# Designing an antibody Fv against a helix-turn-helix protein

The target is a helix-turn-helix protein from Jatrophihabitans sp. GAS493, possibly a single domain of it. The site is mostly helical, with some loop residues near the N-terminus.

Target sequence: MTTMTESPTVDLDQAAAICGVSKATIRKWVQRQHIRRLPGGRYDVHELLHWIDTRDPDALFARAGIAMRDRP

Starting Fv: VH: EVQLQESGPSLVKPSQTLSLTCSVTGDSNSLPISNWIRKFPGNKLEYMGYILLFDITHYNPSLESRISITRDTSKNQYYLQLNSVTTEDTATYFCARSYSPLSAMYWGQGTTLTVSS VL: QAVVTQESALTTSPGETVTLTCRSSTGAVANGHTVNWVQEKPDHLFTGLIGGGGYRAPGVPARFSGSLIGDKAALTITGAQTEDEAIYFCALYYNYLWVFGGGTKLTVL

All structures and binding outcomes here are computed, not measured. Residues are numbered sequentially along each chain, not by an antibody scheme. Each candidate is made from the current lead, initially the starting Fv, and compared with it.

## Candidate 1

Problem: Suppose light-chain Y55Q is introduced in CDR-L2. What happens to binding?

Solution: Little change is predicted. Neither Fv can be placed reliably on the target, so contacts cannot show what trading the ring for an amide does. The starting Fv stays.

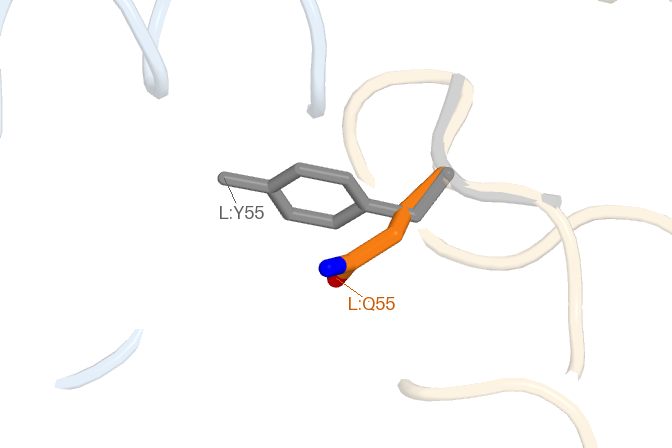
Light-chain Y55Q is overlaid on the new pose, old side chain gray and new orange, with no target residue (otherwise blue) near enough to draw. Dashes in these pictures mark polar contacts in a single prediction; the text follows the consensus of the predictions, so the two can differ.

## Candidate 2

Problem: Does binding get better or worse with heavy-chain L52F and F54L plus light-chain Y96R?

Solution: Worse, by prediction. The mutations move an aromatic ring within CDR-H2 and add a charge to CDR-L3, but the docking stays too uncertain to explain the loss. All are dropped.

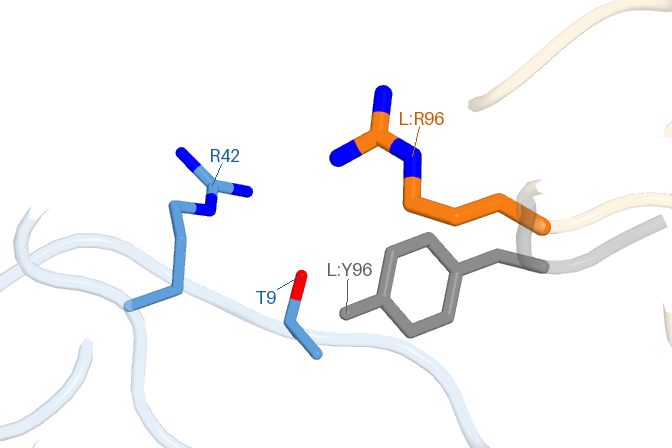
Light-chain Y96R is overlaid on the new pose near target T9 and R42.

## Candidate 3

Problem: Is the binder improved by heavy-chain I56F and Y59I plus light-chain G53F?

Solution: It appears not; predicted binding worsens. CDR-H2 and CDR-L2 each receive a bulky phenylalanine, and CDR-H2 loses a tyrosine. With no dependable pose, the cause is unclear, and none is kept.

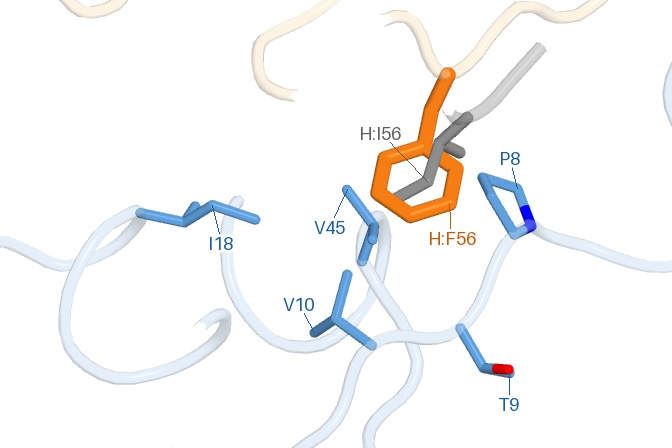
Heavy-chain I56F is shown with target P8, V10, I18 and V45.

## Candidate 4

Problem: Is the heavy-chain Y59N variant at least as good as the current lead?

Solution: Yes, it roughly matches it in predicted binding, but is not adopted. The pose is unsettled with either tyrosine or the smaller asparagine at this CDR-H2 position.

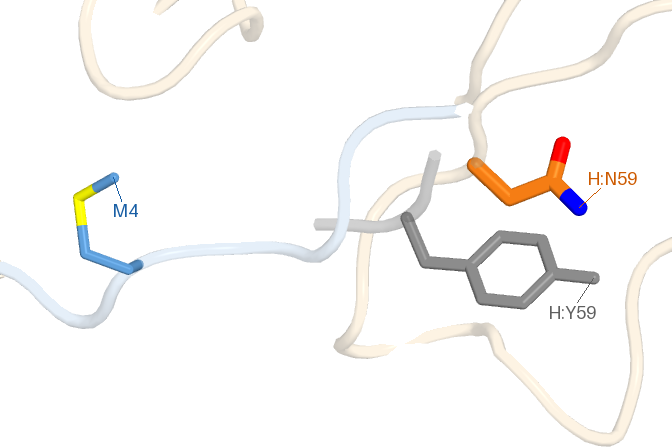
Heavy-chain Y59N appears beside target M4.

## Candidate 5

Problem: Is the heavy-chain H58Y variant predicted to bind more strongly?

Solution: Yes, and it becomes the current lead. A credible pose emerges, in which this CDR-H2 tyrosine hydrogen-bonds to the backbone of target T5 and rests against target T5 and H46. Tyrosine reaches farther than histidine, which may let it anchor the Fv across a loop and a helix.

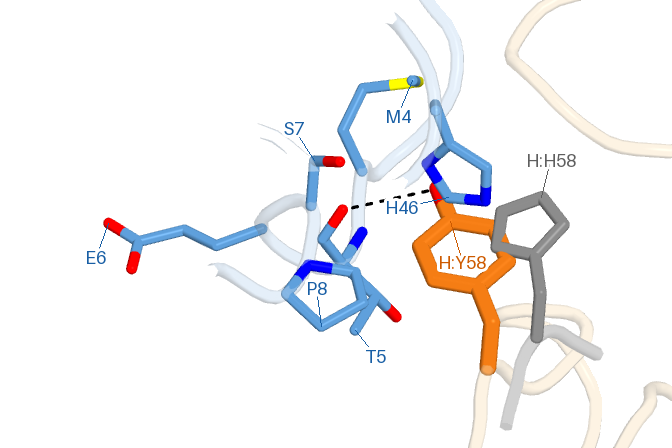
Heavy-chain H58Y is shown with target M4 through P8 and H46.

## Candidate 6

Problem: Would heavy-chain F54V with light-chain Y96P help or hurt the interaction?

Solution: Hurt badly, the prediction says, and both are discarded. In the current lead, heavy-chain F54 covers target Q14, A17 and I18, while light-chain Y96 lies against target H46. The variant loses its reliable pose. Valine may be too short for that patch, or proline may distort CDR-L3; the effects cannot be separated.

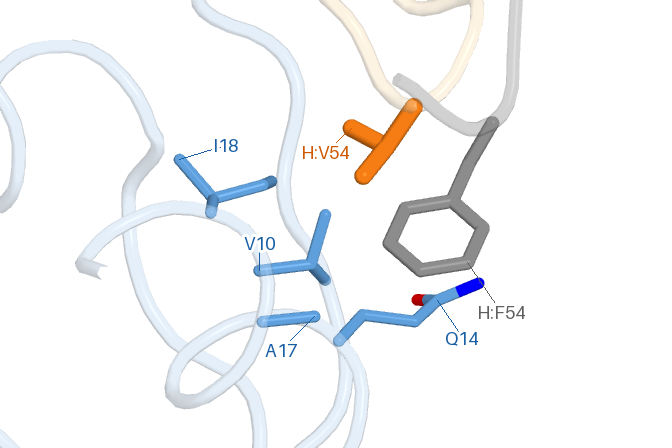
Heavy-chain F54V is overlaid on the earlier pose beside target V10, Q14, A17 and I18.

## Candidate 7

Problem: Suppose CDR-H3 receives heavy-chain S100Y. What happens to binding?

Solution: Little change is expected, so serine stays. Its hydrogen bond to target D53 gives way to tyrosine packing against target I52 and L60. As the Fv shifts, light-chain Y55 gains a hydrogen bond to target D58, while contacts with target H46 and M4 are lost. Gains and losses plausibly cancel.

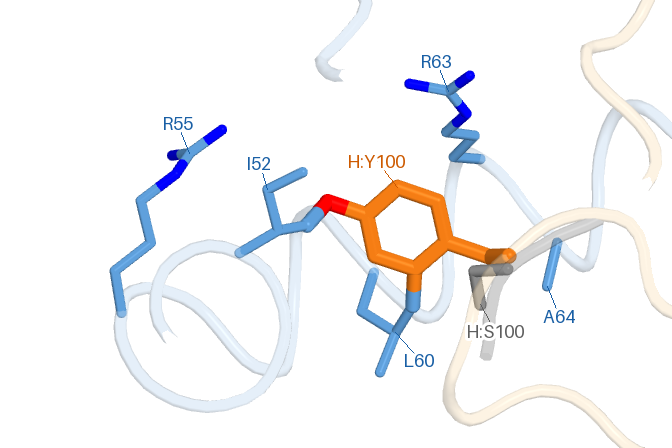
Heavy-chain S100Y is overlaid on the new pose near target I52, L60 and R63.

## Candidate 8

Problem: Does binding get better or worse with light-chain R56Y and Y96R?

Solution: Worse, according to the prediction, and neither is kept. In a shifted pose, light-chain position 56 trades target D70 for R69, while light-chain R96 makes a salt bridge with target D44 and a hydrogen bond to H46. Removing an arginine near an aspartate may be costly, but these contacts do not clearly explain the decline.

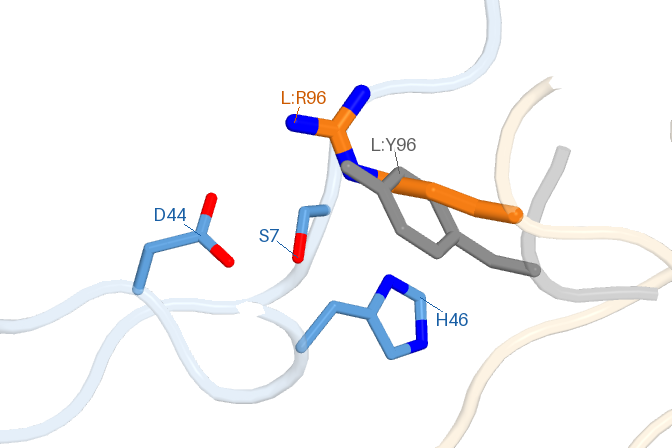
Light-chain Y96R is shown with target S7, D44 and H46.

## Candidate 9

Problem: Is the binder improved by light-chain G54Y?

Solution: It appears not; predicted binding holds level, and glycine stays. This CDR-L2 position, previously without a stable contact, now makes a backbone-to-backbone hydrogen bond with target D70 and touches R71. Both lie at the end of the target chain, where flexibility may make contacts worth little.

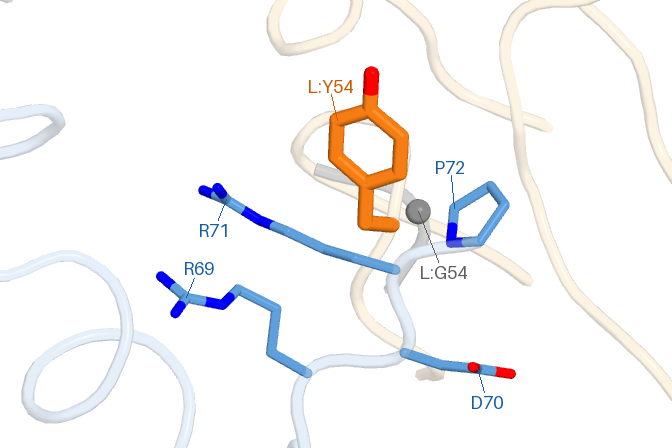
Light-chain G54Y appears beside target R69 through P72.

## Candidate 10

Problem: I need a binder at least as good as the current lead. Does light-chain T34Y clear that bar?

Solution: Yes, it is predicted to surpass it and is carried forward. The CDR-L1 threonine has no lasting contact, whereas tyrosine hydrogen-bonds to target H50, probably thanks to its length. The pose also adjusts, bringing heavy-chain Y99 against target I66 and heavy-chain S103 against target F61.

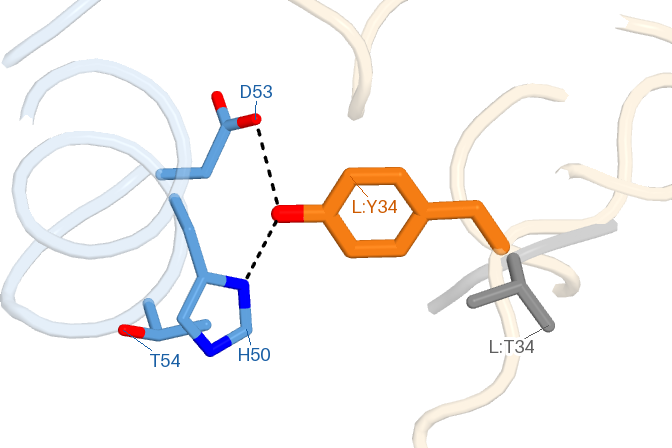
Light-chain T34Y is overlaid on the new pose near target H50, D53 and T54.

## Candidate 11

Problem: Is the variant with heavy-chain L53Y and light-chain Y55A predicted to bind more strongly?

Solution: No, more weakly, so it is set aside. Heavy-chain L53 sits against target A17 and I18, and light-chain Y55 against target P57. Neither replacement holds a contact, and the newly gained packing with target I66 and F61 disappears. Lost nonpolar contact is a likely cause.

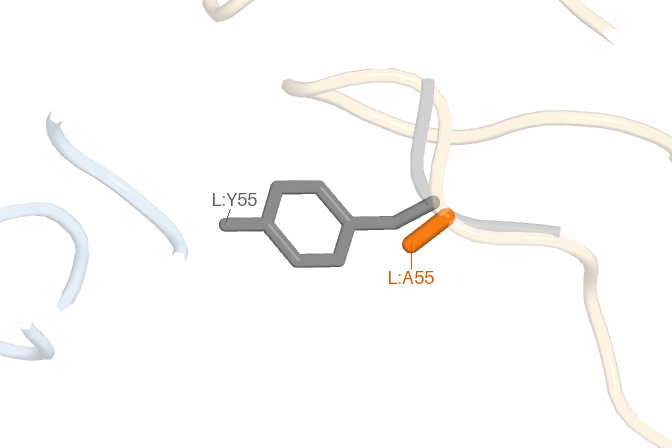
Light-chain Y55A is overlaid on the new pose, with no target residue near enough to draw.

## Candidate 12

Problem: Would heavy-chain P101L and L102K with light-chain Y96G help or hurt?

Solution: Help, by prediction, and all three enter the current lead. In CDR-H3, L101 keeps proline's contact with target L49 and adds a backbone hydrogen bond to target D53; unlike proline, leucine has an NH to donate. Heavy-chain K102 gives up target P57, retains its backbone bond to target D53 and adds a bond to that residue's backbone.

Light-chain G96 largely releases target H46, which the backbone of light-chain N95 now hydrogen-bonds. The new bonds may outweigh the losses, including the bond from heavy-chain S100 to target D53, but no single mutation can be credited.

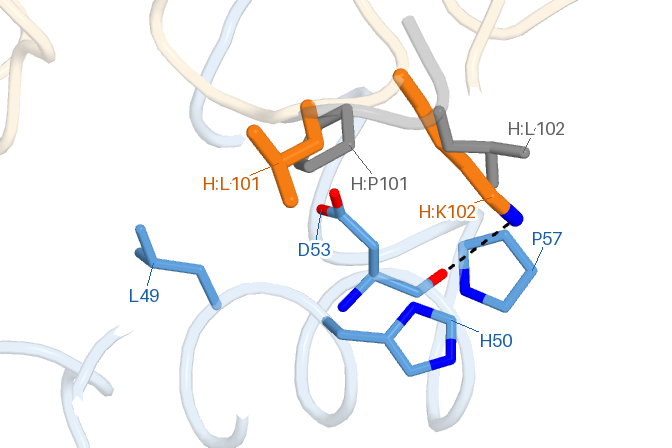
Heavy-chain P101L and L102K are shown with target L49, H50, D53 and P57.

## Candidate 13

Problem: Suppose heavy-chain L31N and S100R are introduced together. What happens to binding?

Solution: It is predicted to improve, and both are kept. In CDR-H1, leucine's packing against target I18 gives way to asparagine's hydrogen bonds with the backbone of target A17 and I18. In CDR-H3, serine only grazes target D53, while arginine forms a salt bridge with it and lies along target I52 and F61.

Arginine thus offers both packing and a complementary charge, which tyrosine here lacks, though either mutation could drive the gain. Light-chain Y34 also gains a hydrogen bond to target D53.

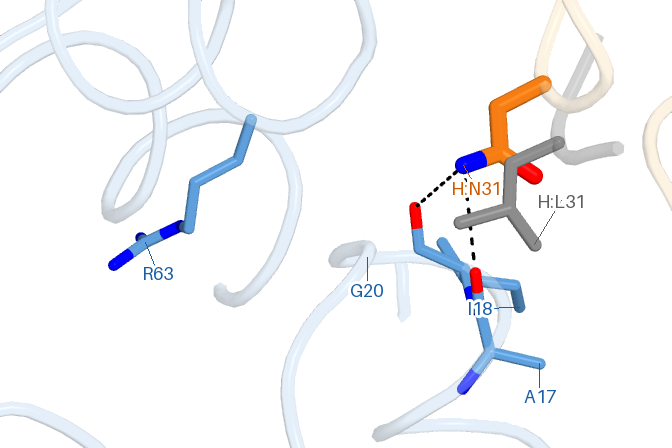
Heavy-chain L31N is shown with target A17, I18, G20 and R63.

## Candidate 14

Problem: Does binding get better or worse with heavy-chain I56F alone?

Solution: Far worse, the prediction says, so isoleucine stays. It nestles against target P8 and V10, whereas phenylalanine leaves the Fv without a trustworthy pose. The rigid ring is probably too large for this spot.

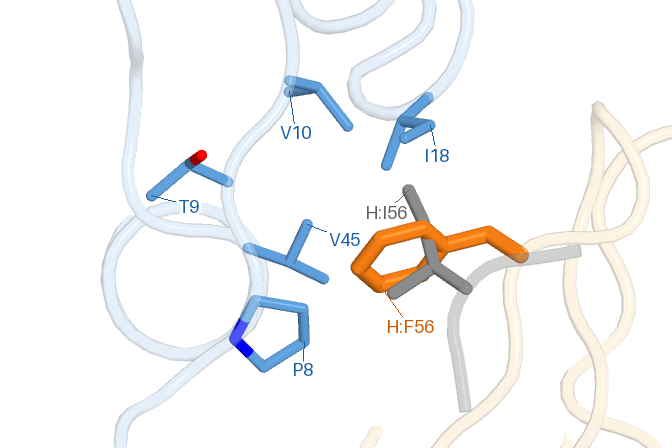
Heavy-chain I56F appears among target P8, T9, V10, I18 and V45.

## Candidate 15

Problem: Is the binder improved by heavy-chain Y99L?

Solution: It appears not; predicted binding hardly moves, and tyrosine stays. By now this CDR-H3 residue has no persistent contact, and leucine merely brushes target A64, suggesting a peripheral position.

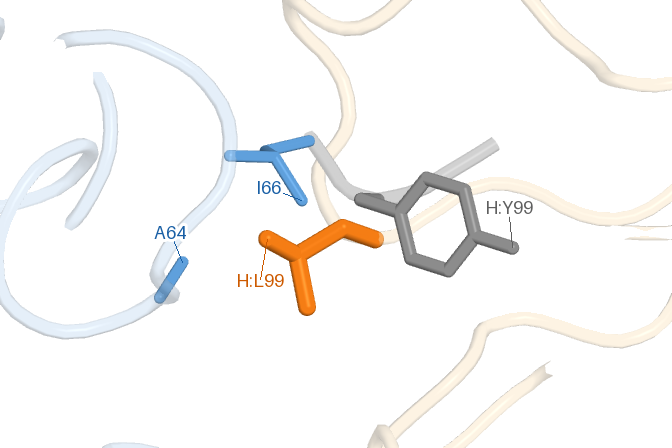
Heavy-chain Y99L is shown with target A64 and I66.

## Candidate 16

Problem: Is the heavy-chain L101R variant at least as good as the current lead?

Solution: No, its predicted binding falls short, and leucine stays. Arginine touches target D53 but gives up the backbone hydrogen bond to it and the packing against target L49. Heavy-chain R100 loses its salt bridge, and heavy-chain K102 its backbone bond. Leucine's nonpolar contact seems to hold CDR-H3 in place.

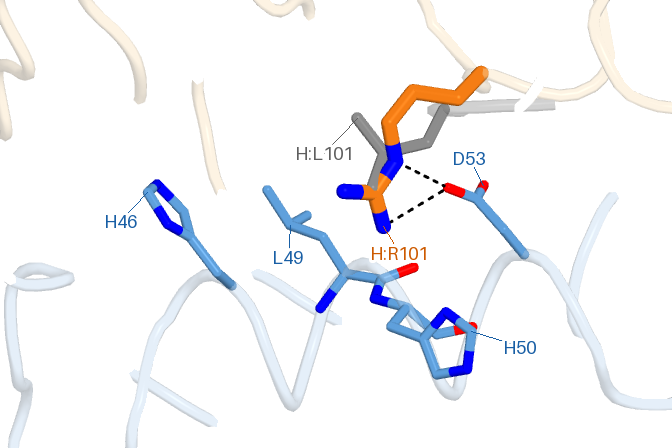
Heavy-chain L101R is shown with target H46, L49, H50 and D53.

## Candidate 17

Problem: Is the light-chain Y93W variant predicted to bind more strongly?

Solution: No, it appears comparable and is not adopted. The larger CDR-L3 ring presses against target H46, which tyrosine only skims. Heavy-chain E64 gains a hydrogen bond to target T5, but light-chain Y34 loses one to target D53, perhaps an even trade.

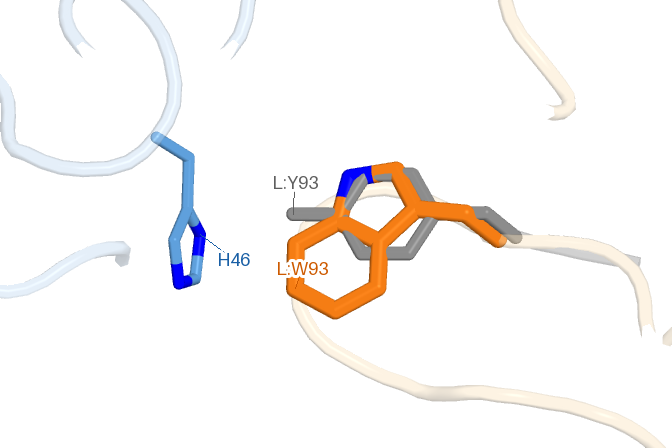
Light-chain Y93W is overlaid on the new pose beside target H46.

## Candidate 18

Problem: Would heavy-chain L52I help or hurt the interaction?

Solution: Neither, by prediction, so leucine stays. It lightly touches target V45 and L49, and isoleucine is just as loose against target I18 and V45. A new salt bridge between heavy-chain K102 and target D56 brings no evident benefit.

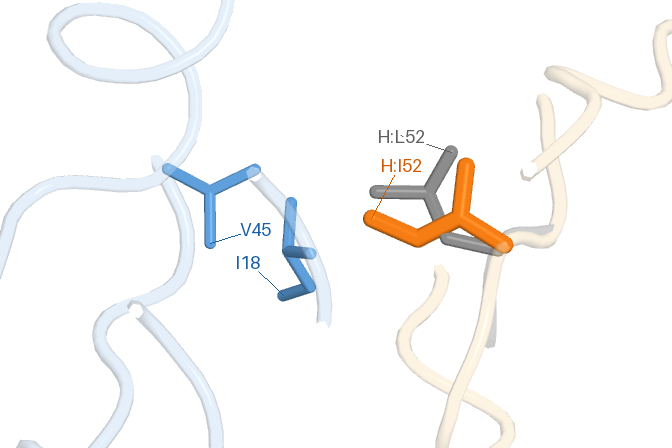
Heavy-chain L52I is overlaid on the new pose near target I18 and V45.

## What this target wants from a binder

The best design is candidate 13, with a confidently modelled interface and far better predicted binding than the start. It carries heavy-chain L31N, H58Y, S100R, P101L and L102K, and light-chain T34Y and Y96G.

Final Fv: VH: EVQLQESGPSLVKPSQTLSLTCSVTGDSNSNPISNWIRKFPGNKLEYMGYILLFDITYYNPSLESRISITRDTSKNQYYLQLNSVTTEDTATYFCARSYRLKSAMYWGQGTTLTVSS VL: QAVVTQESALTTSPGETVTLTCRSSTGAVANGHYVNWVQEKPDHLFTGLIGGGGYRAPGVPARFSGSLIGDKAALTITGAQTEDEAIYFCALYYNGLWVFGGGTKLTVL

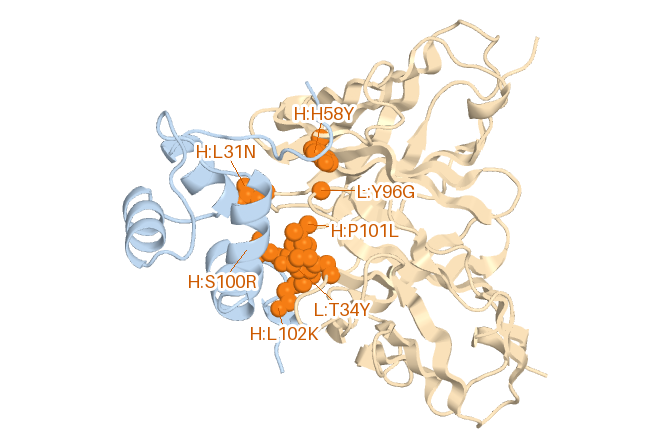
The final complex shows the target in pale blue and the binder in pale orange, with mutated side chains as orange spheres.

The predictions favor tyrosine at heavy-chain 58, finally resting against target P8 and H46, and at light-chain 34, hydrogen-bonding to target H50 and D53. These are the only gains traced to single mutations. Heavy-chain Y50 and light-chain N95 add hydrogen bonds to target H46.

Around target D53, they favor a salt bridge from heavy-chain R100 and backbone hydrogen bonds from heavy-chain 101 and 102, with leucine at 101 against target L49. Target P8, V10, A17 and I18 suit fitted nonpolar side chains, here heavy-chain L53, F54 and I56, while heavy-chain N31 engages the nearby target backbone.

They disfavor phenylalanine at heavy-chain 56 and arginine at heavy-chain 101. Shrinking heavy-chain F54 or replacing heavy-chain L53 also looks risky, though these changes are seen only in combinations. Extra contacts with the target's C-terminal tail bring no predicted gain.